A minibinder against an IS200/IS605 family transposase

The starting design was a 70-residue, largely helical minibinder with one short strand. It had no well-defined position on its target, an IS200/IS605 family transposase from Pseudomonadota.

Target sequence: MKLQSGSHSVFNLKVHLVFVVAYRRKAISARILSDLHHWFSEACLYSGVELIEFSGESDHVHLLVGMKPSVRLSDLVRTLKSYSSSKIRLNHWVEIRKKLWGTRFWSRSYCAISVGDGATTEIIKRYIQQQDKPR

Starting binder sequence: MEEILEKALEKGDPESLIKIAIIVLRALAKNDEDPVIFLNAKLLGKKNSKKAEKTRKKYLKAMLKILKAN

Predicted structure:
């Protein structure tokens, strides 16, 4: 997908995001990971971005998102973390409360890797697909 | 683990930089630290560029220092 329709400045920017559970707690079960996939898909749709790939392990998740340059990455990250954290608390609190240290689900930090070409995109897609998912 | 880091520092390839950045992020999250790690894919995607390789090795060395401090 090389172009979004419409303007002379059409870009297809891809960013690999990594979020880690606060204090690196192993709070993500298979059910939570499945629900996170759904909730991140919803948040991306609402934000006007594409969720291209998603996976994770018990203490972190990987997202590959496609977006226009007009999307401010820090705002997107805030939305993704806030929405998913809220949904996890609503739907999984009893399980999560036993595993978390403190009140935040996600660490305040994150990693963002901008993806500039097709070869790099495929490397990152493959890396995400190979994550050792929780049970 | 030290073997993985040593190989990554020697190679300076884009894949190694990605892997080490994630390891550092997970280590920092363990201590509730707040840095944002941002990597420019332009430098990550230039496997055969000596300039990009040197820059990647700089980033790898900085990340190793962070990892050792935690």
């Amino acid at each position: 997908m090389k172009l979004q329709s419409g303007s002379h400045s059409v870009f297809n920017l891809k960013v690999h995001l990594v979020f880690v559970v606060a204090y690196r707690r192993k709070a993500i079960s298979a059910r939570i990971l499945s629900d996170l996939h759904h909730w991140f898909s919803e948040a991306c749709l609402y934000s006007g971005v594409e969720l291209i790939e998603f996976s994770g392990e018990s203490d972190h998740v990987h997202l590959l998102v496609g977006m226009k340059p007009s999307v401010r990455l820090s705002d997107l990250v805030r939305t993704l973390k806030s929405y998913s954290s809220s949904k996890i608390r609503l739907n999984h609190w009893v399980e999560i409360r036993k595993k978390l240290w403190g009140t935040r689900f996600w660490s305040r930090s994150y990693c963002a890797i901008s993806v500039g070409d097709g070869a790099t995109t495929e490397i990152i897609k493959r890396y995400i697909q190979q994550q050792d998912k929780p049970r | 683990m030290e073997e993985i880091l040593e190989k990554a520092l020697e190679k300076g390839d884009p894949e190694s930089l990605i892997k080490i950045a994630i390891i550092v992020l997970r280590a920092l999250a363990k201590n509730d630290e707040d840095p944002v790690i941002f990597l420019n894919a332009k430098l990550l995607g230039k496997k055969n560029s000596k300039k990009a390789e040197k820059t990647r090795k700089k980033y790898l060395k900085a990340m190793l220092k962070i990892l050792k401090a935690n």

All structures and outcomes here came from computational prediction, and none was confirmed by experiment. Mutations always refer to the binder, and each variant was built on and compared with the incumbent, the best design up to that point.

The variant D32N/I37L underperformed the starting design in silico. It removed a charge from a loop and moved a side-chain branch in the strand. The binder still had no settled position, so contacts could not explain the decline.

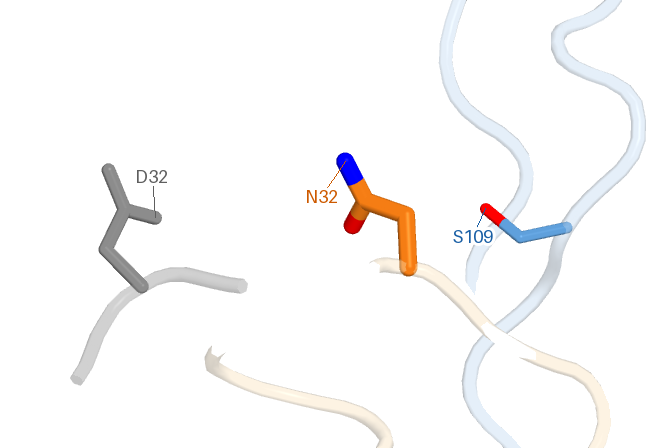
D32N near target S109, with the earlier binder overlaid on the new pose; in the close-ups, old side chains are gray, new ones orange and target residues blue. These views use one predicted model apiece and draw its polar contacts as dashes; the text follows the consensus of the predictions, so the two can differ.

N40S, which shortened a polar residue in the loop after the strand, was predicted to bind worse. Neither side chain could be assigned a target partner.

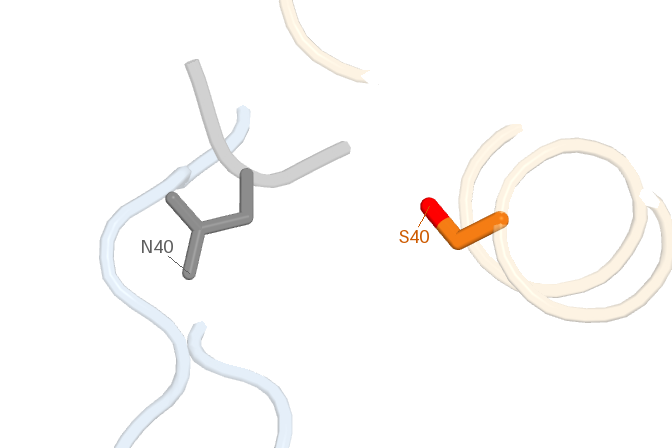
N40S, with the earlier binder overlaid on the new pose and no target residue near enough to draw.

D32S/E33D made essentially no computed difference. Removing one acid and shortening the next, in the loop before the strand, left the placement uncertain.

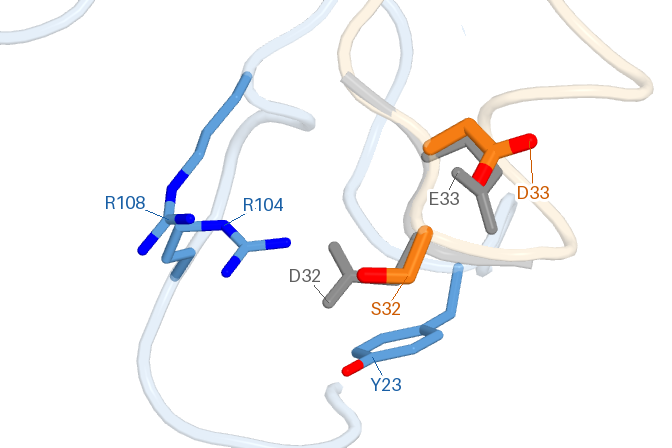
D32S/E33D with target Y23, R104 and R108.

A21V/R26E/A29L was computed to be unfavorable. It enlarged two alanines and reversed a charge in the second helix, without producing a defined interface.

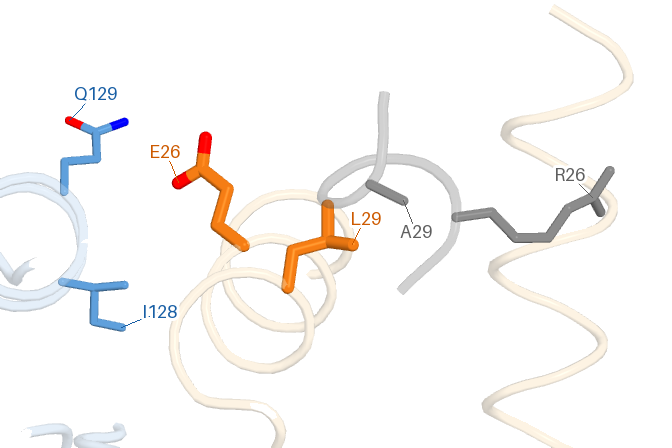
R26E and A29L near target I128 and Q129, with the earlier binder overlaid on the new pose.

A29H/E33L underperformed in silico. A ring in the second helix and a hydrophobic residue in the following loop gave the binder no reliable seat.

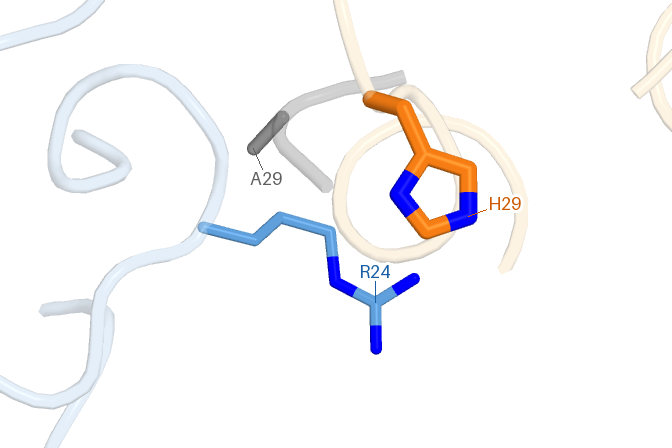
A29H near target R24, with the earlier binder overlaid on the new pose.

For F38R, the prediction was weaker binding. An aromatic strand residue became a flexible cation, but no dependable contacts existed to show why this mattered.

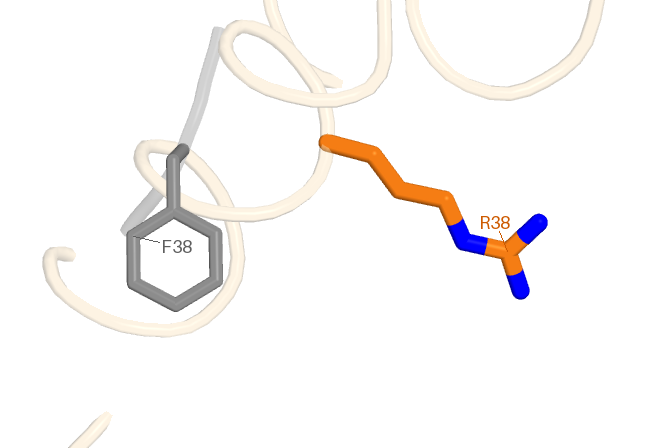
F38R, with the earlier binder overlaid on the new pose and no target residue near enough to draw.

A29Q was computed to be unfavorable. The pose remained unresolved, as with the other enlargements of this helical alanine.

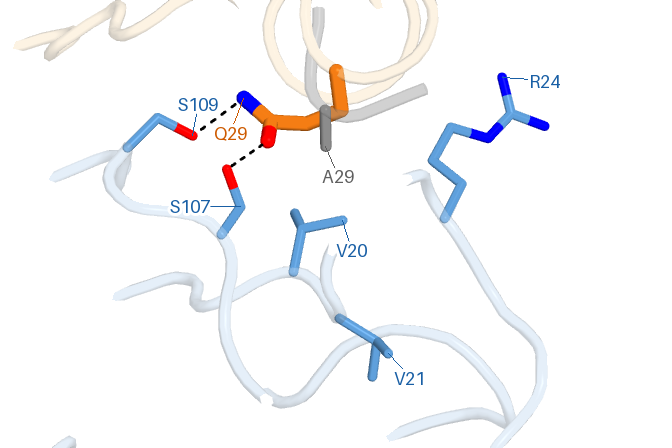
A29Q with target V20, V21, R24, S107 and S109.

R26N/I37V was predicted to bind worse. It neutralized a helix charge and trimmed a strand side chain, and the complex stayed ill-defined.

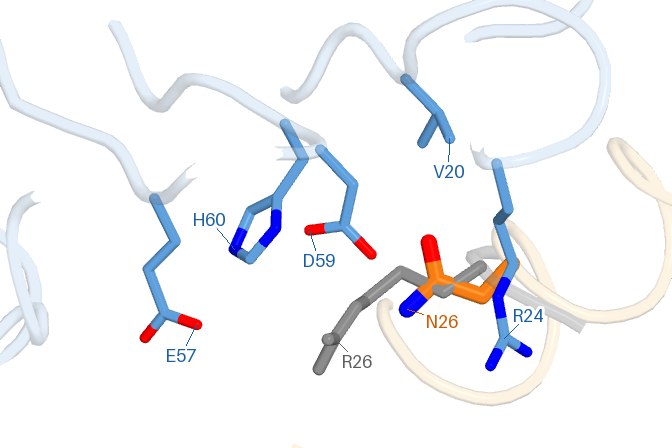
R26N with target V20, R24, E57, D59 and H60.

D32Q/L39S/N40T underperformed in silico. It altered both flanking loops and made a hydrophobic strand residue polar, with no trustworthy pose to interpret.

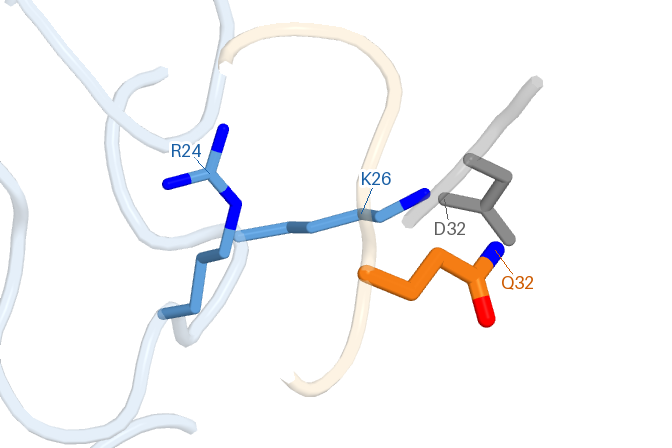
D32Q near target R24 and K26, with the earlier binder overlaid on the new pose.

R26L/P35K outperformed the starting design in silico by a wide margin and became the incumbent. The binder now took a definite position. In its second helix, L26 rested against target V20, R24 and H60. In its strand, K35 made a backbone hydrogen bond to target S109 and paired main chain to main chain with Y110. Proline lacks the amide hydrogen used in strand pairing, so its removal plausibly helped, although this variant could not separate the two mutations.

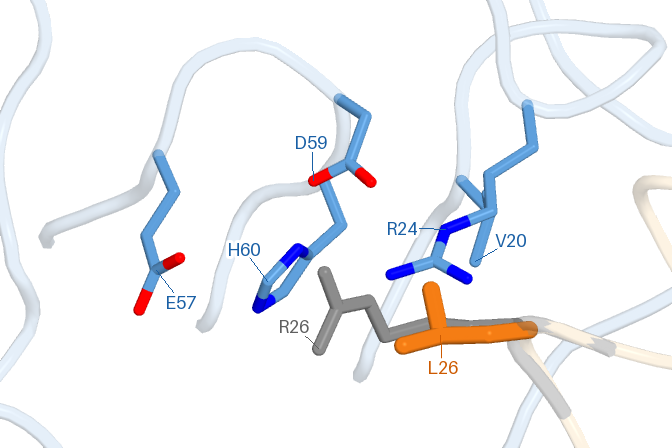
R26L with target V20, R24, E57, D59 and H60.

K35A was predicted to bind far worse. The defined pose dissolved, and with it the bonds to target S109 and Y110. Alanine can make the same backbone bonds as lysine, so the absence of proline was evidently not enough. Lysine may better support a strand conformation, but the contacts did not show why its side chain mattered.

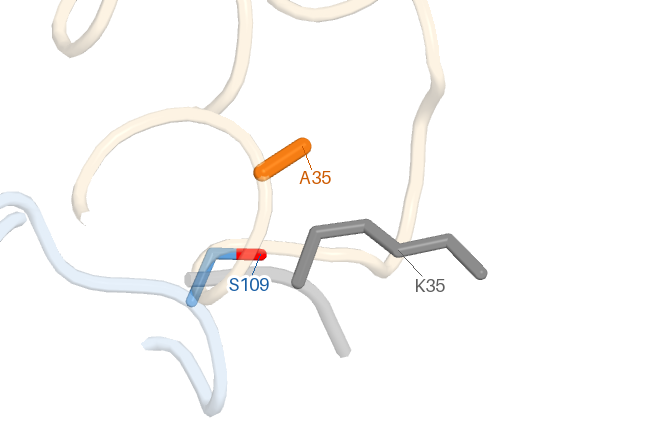
K35A near target S109, with the variant overlaid on the incumbent's pose.

K35P/N40D/A41P was computed to be strongly unfavorable. P35 merely leaned on target S109, without lysine's hydrogen bonds. D40 grazed target S114 as asparagine had, while P41, in the third helix, touched S114 but gave up alanine's backbone bonds to it and its contact with V115. The binder's D32 and E33 also lost their bonds to target R108 and S109. New contacts from binder I22 to target V18 and from binder L44 to target T120 did not compensate. Pairing seemed to have weakened at both ends of the strand.

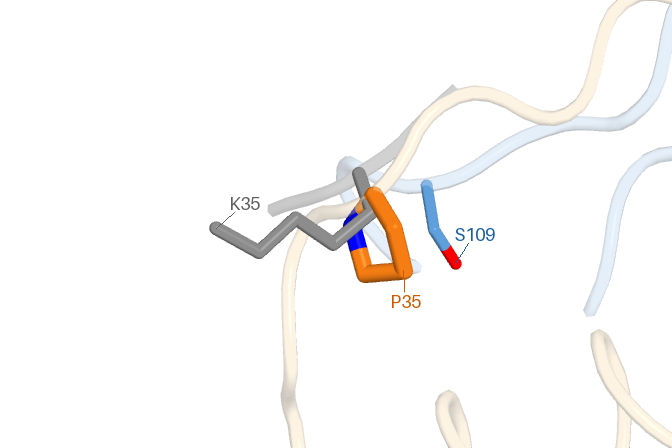
K35P with target S109.

L26R was predicted to bind better and became the incumbent. Arginine gave up leucine's contacts with target V20 and H60 but formed a salt bridge with D59, which apparently outweighed lying against the like-charged target R24. Binder E33 gained main-chain pairing with target S109, while binder I22 and D32 lost a contact with target Y127 and a hydrogen bond to Y23, respectively. This reversion left P35K as the only difference from the start, isolating it as the source of the earlier gain.

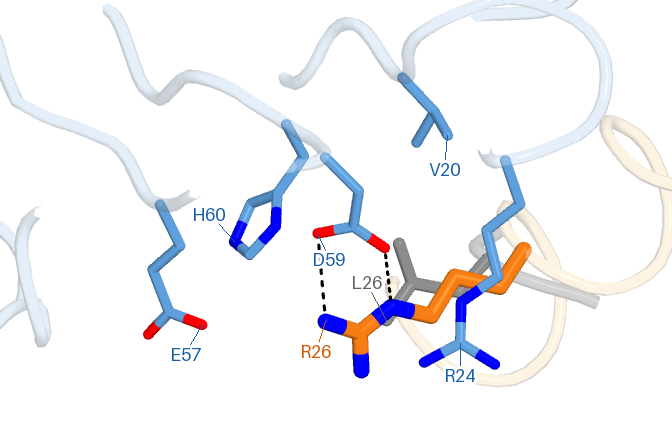
L26R with target V20, R24, E57, D59 and H60.

L25Q/K30L/L39Y underperformed severely in silico, and the binder lost its defined position. L25 had nestled among target V18, V20, S109, Y110 and C111, a largely nonpolar patch likely to suit glutamine poorly. L39 had paired with the backbone of target A112 and S114 and lain against I113, where tyrosine may have been too bulky. K30 had only brushed target Y23. No single mutation could be blamed.

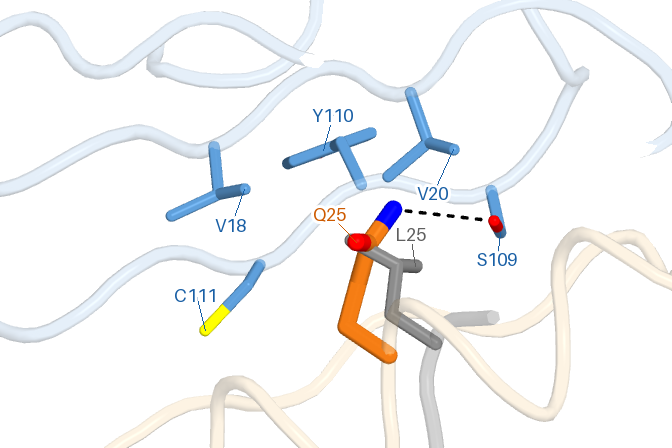
L25Q with target V18, V20, S109, Y110 and C111.

With L28Q alone, predicted binding fell sharply. Leucine in the second helix had sat against target S109, whereas glutamine hardly reached it. A nonpolar side chain here may shelter the neighboring backbone hydrogen bonds from water or steady the binder's own fold.

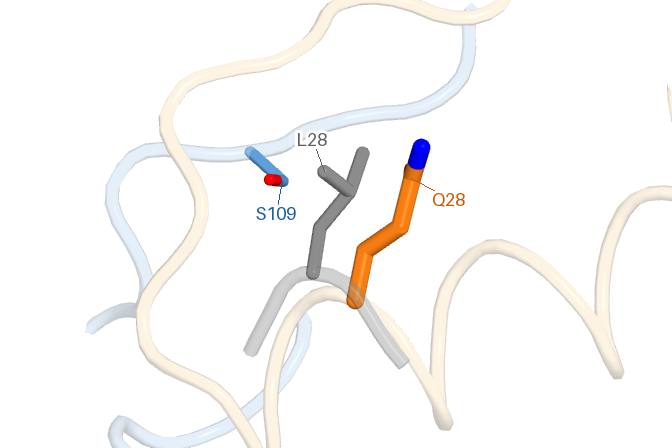
L28Q with target S109.

D34E/N40H was computed to be highly unfavorable. The longer E34 kept aspartate's contact with target R108 and added a salt bridge, but H40 lost asparagine's hydrogen bond to target S114. Binder P14 parted from target T120 and I124, and binder I18 from target H16, suggesting that the second helix had shifted. Binder I22, D32 and A41 gained interactions with target Y127, Y23 and S114, respectively, yet neither these nor the added ion pair offset the losses.

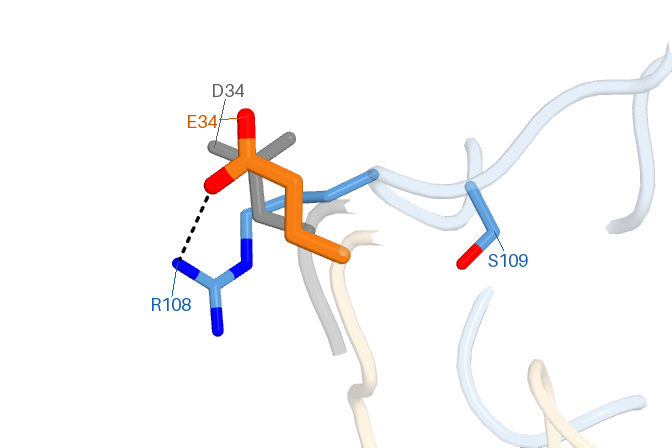
D34E with target R108 and S109.

N40D/A41P/A62E outperformed the incumbent in silico and replaced it. D40 kept the hydrogen bond to target S114, and P41 traded alanine's main-chain bond with S114 for nonpolar contact with I113. Position 62, in the fourth helix, had no lasting target contact before or after, and binder A29 lost touch with target V20. Aspartate followed by proline often stabilizes the start of a helix, a possible explanation, though credit could not be divided. The same pair had appeared in the unfavorable variant containing K35P, which pointed toward P35 as the liability there.

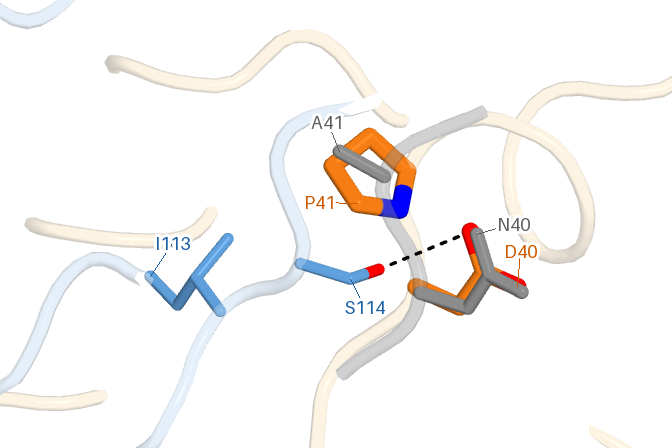
N40D and A41P with target I113 and S114.

E33K/D34V was predicted to bind much worse, and the incumbent stood. K33 retained a backbone hydrogen bond to target S109 but lost the main-chain pairing with it. V34 still lay against target R108, while binder D32 lost its backbone bond to that arginine. Stripping two acids from a loop facing a basic surface probably worsened the charge match and may have reshaped the loop.

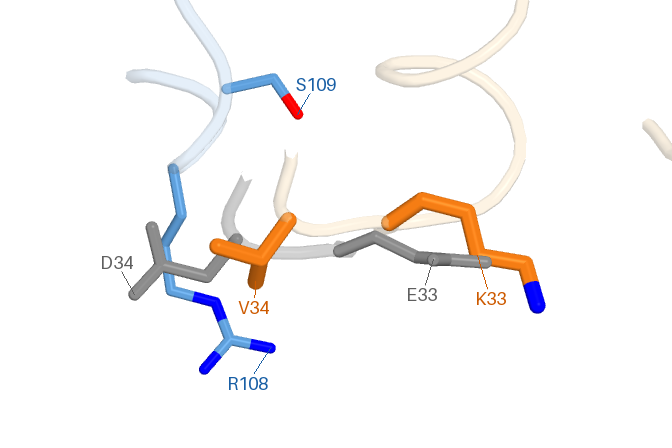
E33K/D34V with target R108 and S109.

The best design overall carried P35K/N40D/A41P/A62E. It far outperformed the start in silico, and its interface was predicted with confidence.

Final binder sequence: MEEILEKALEKGDPESLIKIAIIVLRALAKNDEDKVIFLDPKLLGKKNSKKAEKTRKKYLKEMLKILKAN

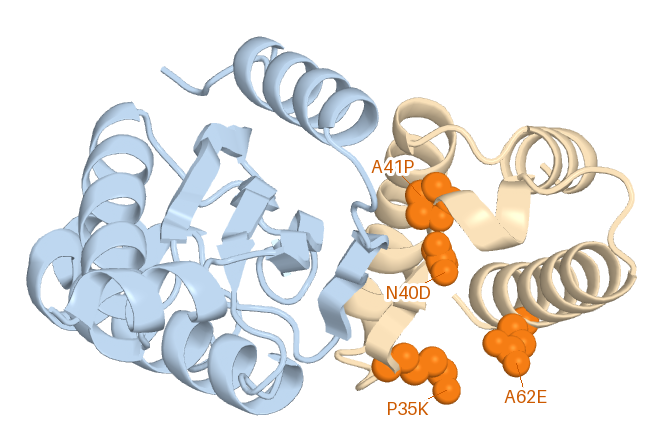
The final complex, with the target pale blue, the binder pale orange and side chains that differ from the start as orange spheres.

Above all, the predictions favored a binder that paired with the target strand running from S109 to S114. Binder E33, K35, I37 and L39 supplied the main-chain bonds, and lysine at 35 was preferred to proline or alanine. Hydrophobic side chains accompanied the pairing: binder V36 on target Y110, I37 on C111, F38 on L73 and A112, and L39 on I113. Beyond the strand, the favored arrangement was a small hydrogen-bonding residue at 40, facing target S114, followed by proline.

The binder's second helix provided a nonpolar face, with I18 against target H16, I113 and Y127, I22 against H60 and H62, L25 in the patch around V18 and V20, and L28 on S109. At the edges, the predictions favored complementary charge: binder R26 for target D59, and an acidic loop at 32 to 34 whose D32 bridged target R104 and R108. They disfavored glutamine at 28 and, within combined mutations, a polar residue at 25, larger residues at 39 and 40, and loss of the loop's acids. An extra salt bridge brought no predicted gain when the surrounding fit deteriorated.